Interviewer: How does a small helical protein grip a surface where greasy side chains mix with charges and exposed backbone? That is the problem posed by this type II toxin-antitoxin system HicA family toxin from Methanomicrobia.

The target is: MTKFPLLPARKVINALVRLGYSIDHQKGSHIVLKSHDNQRTIVVPDHHELDRGTLKAIIKQAGIDIEDLLSVLLLF

The starting 89-residue minibinder is: SAAFEELKRRSVELLMERVRADPLFKGLSEEELKEVVHGGLVLVLAYVYFEDVDIDEVLRSEKRFKRIVRKFYRKMRKRVRAELKRRGQ

In silico complex, binder last:
Amino acid sequence: MTKFPLLPARKVINALVRLGYSIDHQKGSHIVLKSHDNQRTIVVPDHHELDRGTLKAIIKQAGIDIEDLLSVLLLF
Amino acid sequence: SAAFEELKRRSVELLMERVRADPLFKGLSEEELKEVVHGGLVLVLAYVYFEDVDIDEVLRSEKRFKRIVRKFYRKMRKRVRAELKRRGQ
Repeated sequence: MTKFPLLPARKVINALVRLGYSIDHQKGSHIVLKSHDNQRTIVVPDHHELDRGTLKAIIKQAGIDIEDLLSVLLLF
Repeated sequence: SAAFEELKRRSVELLMERVRADPLFKGLSEEELKEVVHGGLVLVLAYVYFEDVDIDEVLRSEKRFKRIVRKFYRKMRKRVRAELKRRGQ
């Protein structure tokens, strides 16, 4: 039985950075990222494994081309 | 994982086969066909990831595998058709 493993927060953060976000600061166990134009703010829990629902919400909020983001996250 | 790579390989193979046979994509270059297939693959993998699908189970059932790929081929096709319509094609 093989399931796709949960993605770590670091992988998601790195993908967001590659696609137009910058790490703004850390607040406790959460990493705050802002888009290049500062119009979007994403907060990512810095967990070893991100819940699939949490990841889905982050993708929805990111405003990045979903195919680009999922390609970075799912194909590597 | 070997199962994940096999899922990707088989999905690309089937998606490319369908795209090459589909009149909607008849005028596209080989590079454009690969981009369309890539979009379809992303949808298949998103489903597998977010629905927590057992990859080995899918790979063992040709019927289930083809059903999943067909579902997301149709979704991808609908998006491309809408895009071509917006461009006046």

Designer: Every structure and binding effect here is computed, not measured.

Interviewer: Binder loop residue Asp54 touches target Met1 and hydrogen-bonds to the Thr2 backbone. With arginine in its place, would the complex be more or less stable?

Designer: Less stable, by prediction. The variant has no reliable placement, so its contacts are unknown. A short acid may suit the target's amino terminus better.

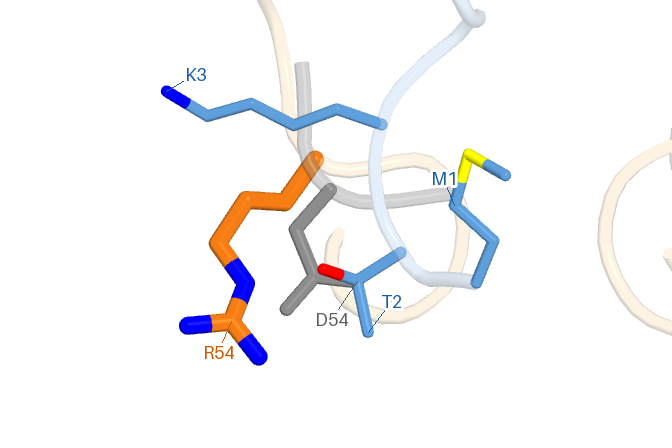
Arginine in place of Asp54 near target Met1, Thr2 and Lys3, with the old side chain gray, the new orange and target residues blue. In every panel, a dashed line is a polar contact in that particular model; some don't hold up in repeat predictions, and the text doesn't count them.

Interviewer: Asp52, in that loop, forms salt bridges with target Lys3 and Arg52. Might lysine there bind more poorly?

Designer: Yes, poorer binding is expected, and the docking becomes uncertain. Lysine probably trades attraction for repulsion.

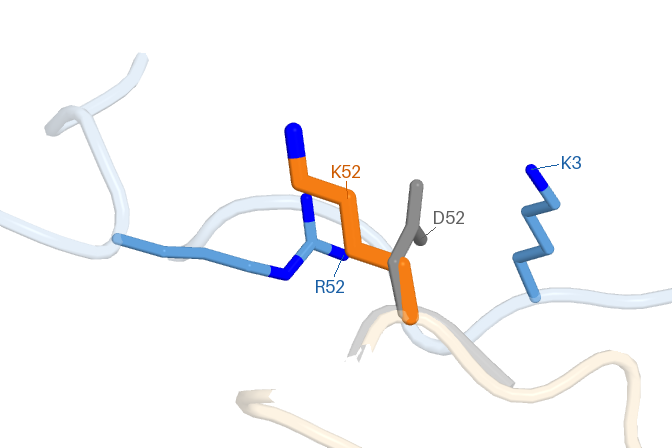
Lysine in place of Asp52, overlaid on the earlier pose, with target Lys3 and Arg52.

Interviewer: Binder Phe4, in helix 1, rests against the target's own Phe4. With glutamine there, does binding drop?

Designer: No, it is predicted to stay level. Glutamine keeps that contact, and new ones elsewhere, including a hydrogen bond from binder Lys8 to the target Leu74 backbone, may compensate. Phenylalanine stays.

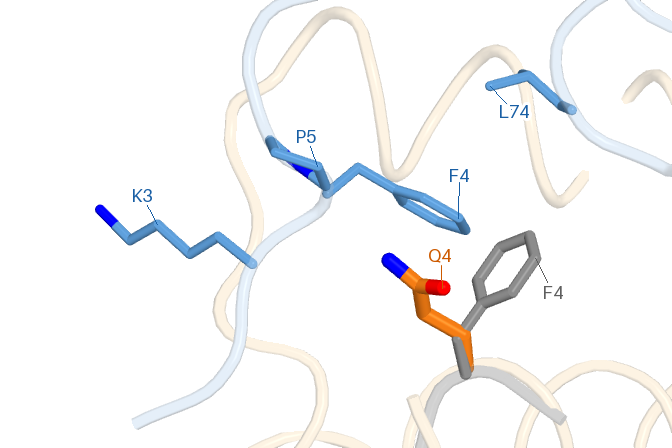
Glutamine in place of binder Phe4, with target Lys3, Phe4, Pro5 and Leu74.

Interviewer: Ile55, in helix 3, lies against target Thr2, and their backbones hydrogen-bond. Imagine threonine instead. How would affinity compare?

Designer: Predicted affinity is lower, with no dependable pose. Isoleucine's hydrophobic bulk may hold that backbone pairing in position.

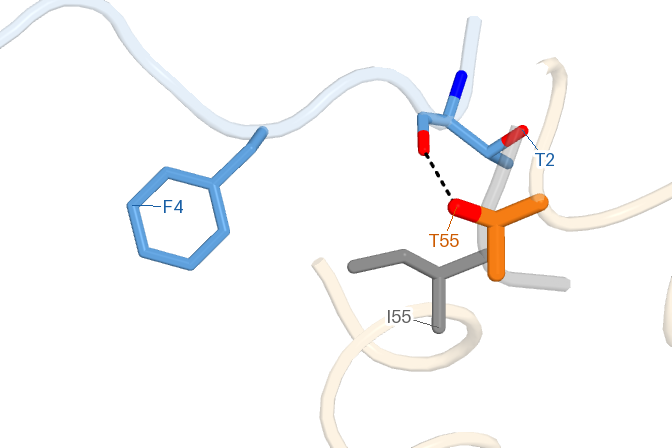
Threonine in place of Ile55, with target Thr2 and Phe4.

Interviewer: Leu45, in helix 2, touches target Leu75. Does phenylalanine in its place weaken the binder?

Designer: No, it is predicted to strengthen it. The ring keeps Leu75 and reaches target Phe4, apparently bridging the two. This variant becomes the working design.

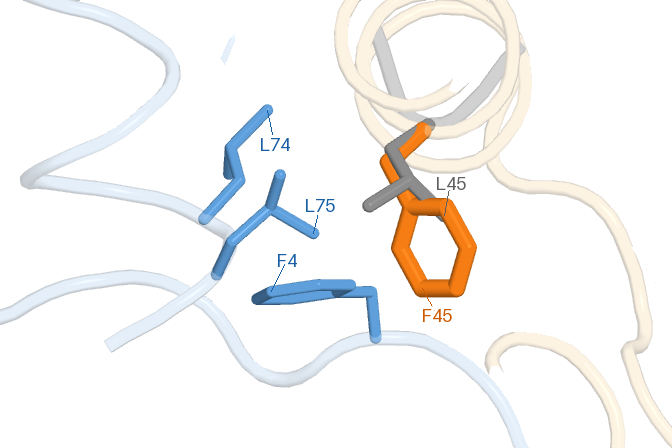
Phenylalanine in place of Leu45, with target Phe4, Leu74 and Leu75.

Interviewer: Tyr49, also in helix 2, touches target Phe4, Leu7, Arg52, Leu55 and Leu74, and its backbone hydrogen-bonds to Arg52. Would phenylalanine make the complex more or less stable?

Designer: Far more stable in the predictions, so it carries forward. The pose shifts: the ring meets target Phe4, Leu55, Lys56 and Ile66, while binder Val12 and Val37 gain target Phe76. Losing the hydroxyl plausibly lets the ring settle among greasy groups.

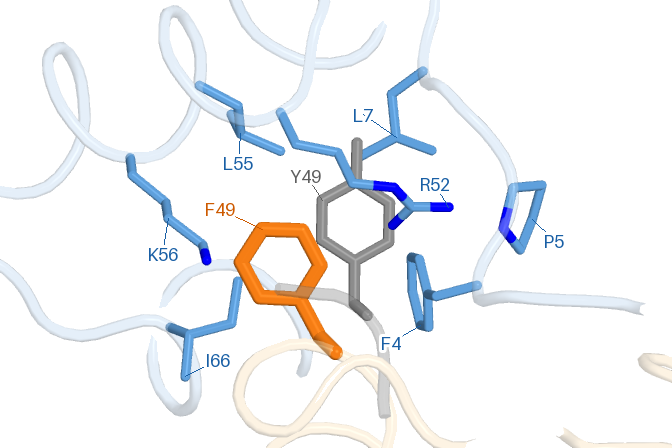
Phenylalanine in place of Tyr49, with target Phe4, Pro5, Leu7, Arg52, Leu55, Lys56 and Ile66.

Interviewer: Binder Phe4 now touches target Phe4 and Pro5. Might leucine there bind more poorly?

Designer: Yes, much poorer binding is expected. Both contacts persist, though binder His38 loses a hydrogen bond to the target Leu74 backbone. That hardly explains so large a drop.

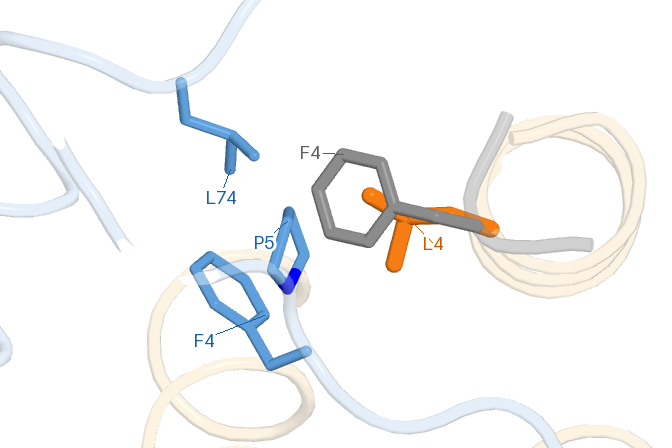
Leucine in place of binder Phe4, with target Phe4, Pro5 and Leu74.

Interviewer: With glutamate in place of that same ring, does binding fall?

Designer: Yes, steeply, by prediction. Glutamate keeps Pro5 but loses target Phe4. A charge probably suits this nonpolar patch poorly.

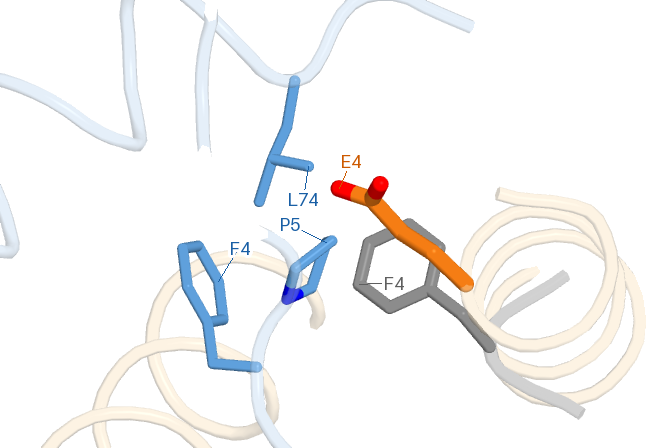
Glutamate in place of binder Phe4, with target Phe4, Pro5 and Leu74.

Interviewer: Lys34, in helix 2, only grazes target Phe76. How would affinity compare with leucine there?

Designer: Computed affinity is roughly unchanged. Leucine meets Phe76 properly, but binder His38 loses its hydrogen bond to the target Ser71 backbone, perhaps cancelling the gain. Lysine stays.

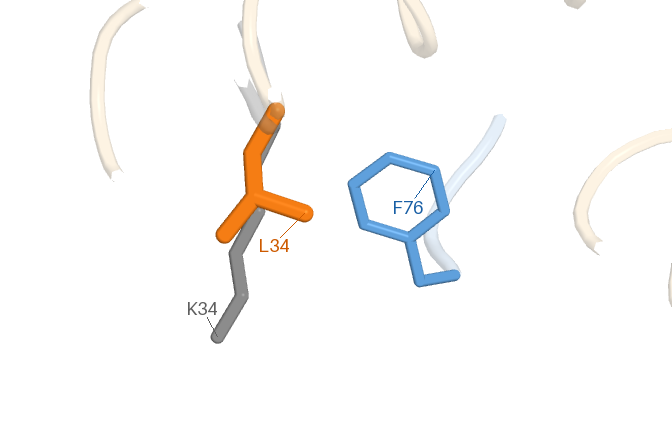
Leucine in place of Lys34, with target Phe76.

Interviewer: Binder Asp54 now touches just target Met1. Does tyrosine in its place weaken binding?

Designer: Yes, it is predicted to be far weaker. Tyrosine adds target Lys3, but binder Ile55 loses side-chain contact with Thr2, and His38 its bond to Leu74. As with arginine, extra bulk or the missing negative charge may be responsible.

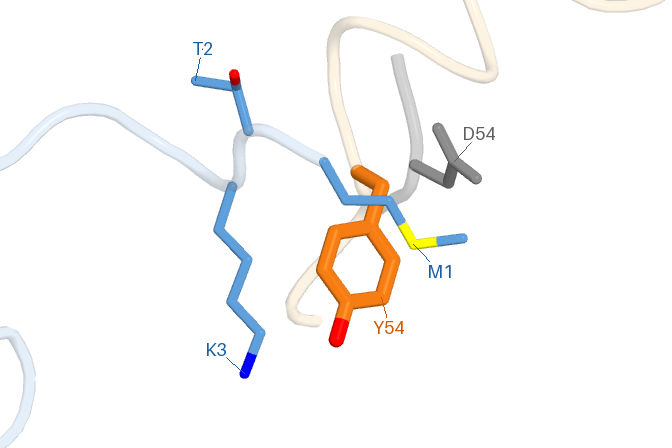
Tyrosine in place of Asp54, with target Met1, Thr2 and Lys3.

Interviewer: Binder loop residue Val53 just brushes target Thr2 and Lys3. Would serine leave the complex more or less stable?

Designer: Less stable, as modelled. Serine skims target Lys3 and Phe4, and distant contacts rearrange. Valine may matter mainly for shaping the loop.

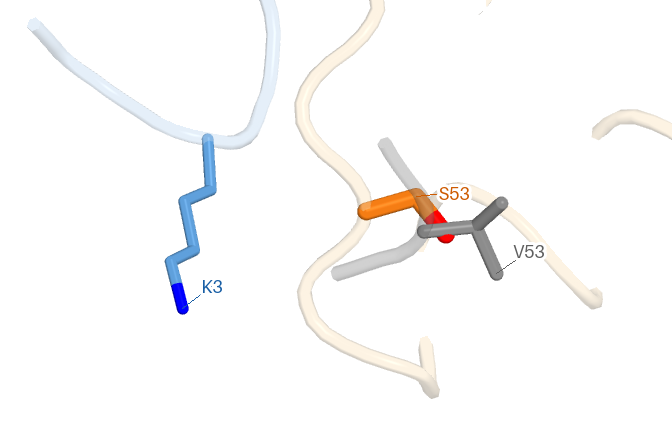
Serine in place of Val53, with target Lys3.

Interviewer: Binder Phe45 now sits against target Phe4 and Leu74. Might isoleucine bind more poorly?

Designer: Yes, that is the expectation. It keeps both and adds target Leu70, but binder Lys8 loses its hydrogen bond to the Leu75 backbone. A short, branched side chain may fit less well.

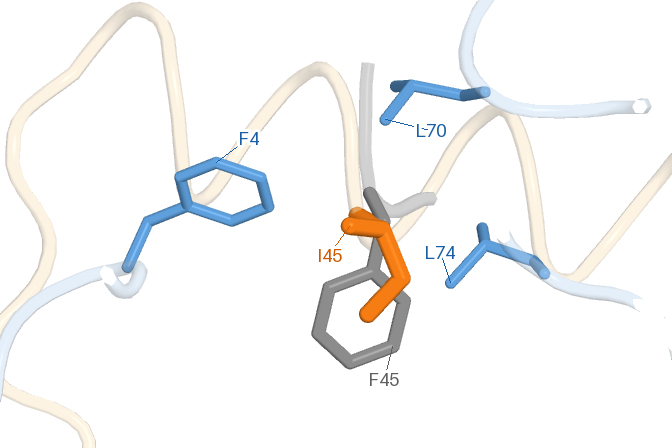
Isoleucine in place of Phe45, with target Phe4, Leu70 and Leu74.

Interviewer: Binder Phe50 touches target Lys56 and Ile66. With asparagine in its place, does binding go down?

Designer: No, predicted binding rises greatly, and this becomes the working design. Asparagine only grazes Ile66, so contacts don't explain the gain. Perhaps a second ring crowds the area that Phe49 occupies.

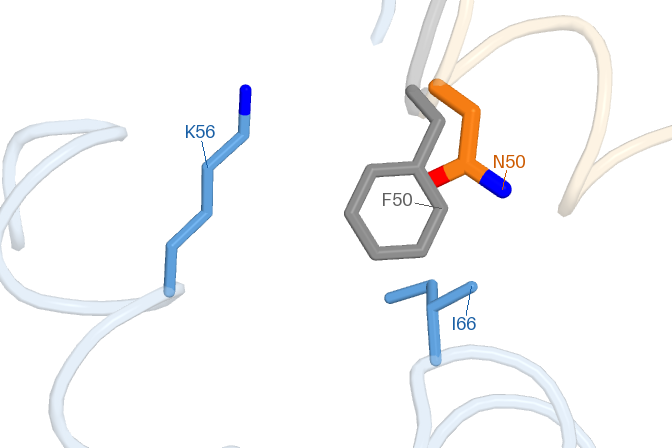
Asparagine in place of Phe50, with target Lys56 and Ile66.

Interviewer: Asp56, in helix 3, touches target Met1 and hydrogen-bonds to Thr2 and to both residues' backbones. Imagine glutamate instead. How does affinity compare?

Designer: It is predicted to be comparable. Glutamate loses the backbone bonds but still bonds to Thr2, while binder Asp54 picks up the Thr2 backbone, possibly compensating. Aspartate stays.

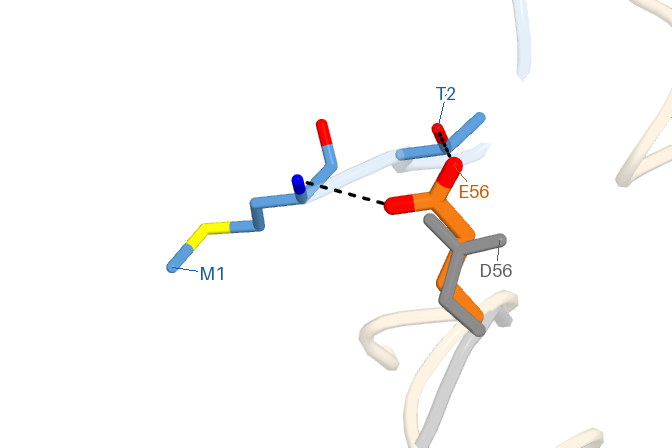
Glutamate in place of Asp56, with target Met1 and Thr2.

Interviewer: Binder Phe4 now contacts target Phe4, Pro5 and Leu74. Does methionine there make a weaker binder?

Designer: Yes, weaker by prediction. Methionine loses Leu74. The ring seems to fit this pose best, although glutamine is tolerated before the shift.

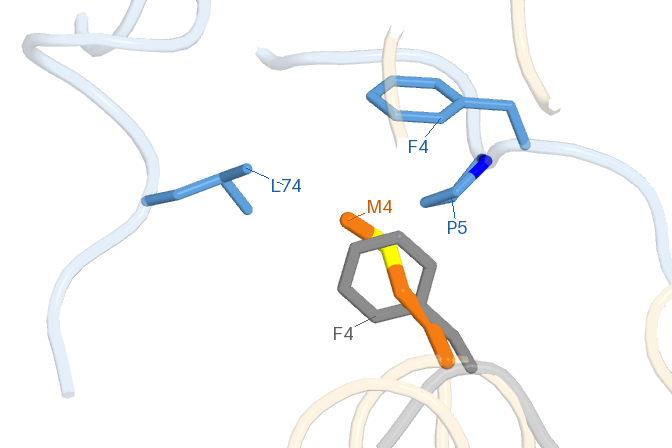
Methionine in place of binder Phe4, with target Phe4, Pro5 and Leu74.

Interviewer: With methionine in place of Phe45, which still touches target Phe4 and Leu74, is the complex more or less stable?

Designer: About equally stable in the calculations, so phenylalanine stays. Methionine keeps only Leu74, and binder Lys34 gains target Phe76. Lys8 loses its bond here too, so that loss alone cannot explain isoleucine's result. Methionine's length and flexibility may help.

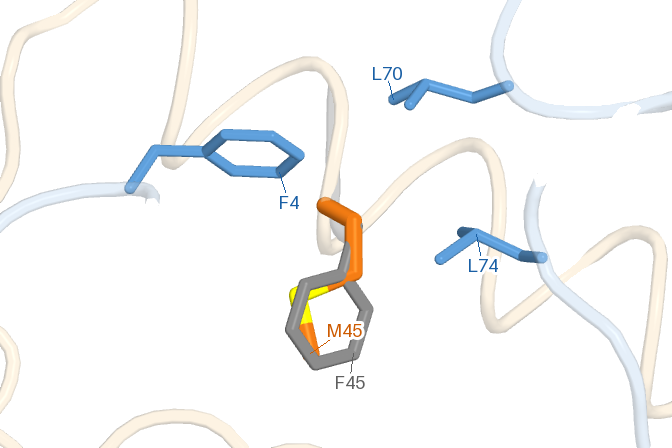
Methionine in place of Phe45, with target Phe4, Leu70 and Leu74.

Interviewer: Which design is best overall?

Designer: The one carrying three substitutions, Phe45, Phe49 and Asn50. It is predicted to bind far better than the start, with a confidently modelled interface.

Its sequence is: SAAFEELKRRSVELLMERVRADPLFKGLSEEELKEVVHGGLVLVFAYVFNEDVDIDEVLRSEKRFKRIVRKFYRKMRKRVRAELKRRGQ

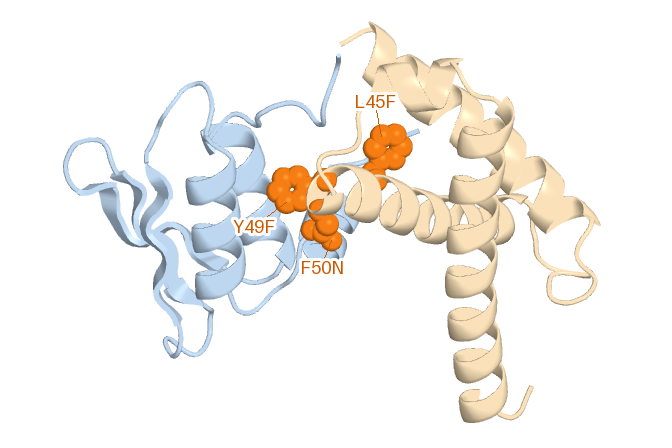
The final complex, target pale blue and binder pale orange, with side chains that differ from the start as orange spheres.

Interviewer: What does this target want from a binder?

Designer: The predictions favor binder phenylalanines at 4, 45 and 49 around target Phe4, with methionine acceptable at 45 and the smaller, polar asparagine at 50. At the target's amino terminus they favor aspartate at 52 and 54, valine at 53, isoleucine at 55 and either acid at 56.

Binder Val12, Val37, Leu41 and Val42 add hydrophobic contact, Lys8 and His38 hydrogen-bond to the target's backbone, and Arg79 pairs with target Glu67, though none of these is varied here.

The predictions argue against positive charge at 52 or 54, tyrosine at 49 or 54, a ring at 50, small polar residues at 53 or 55, isoleucine at 45, and leucine, methionine or glutamate at 4.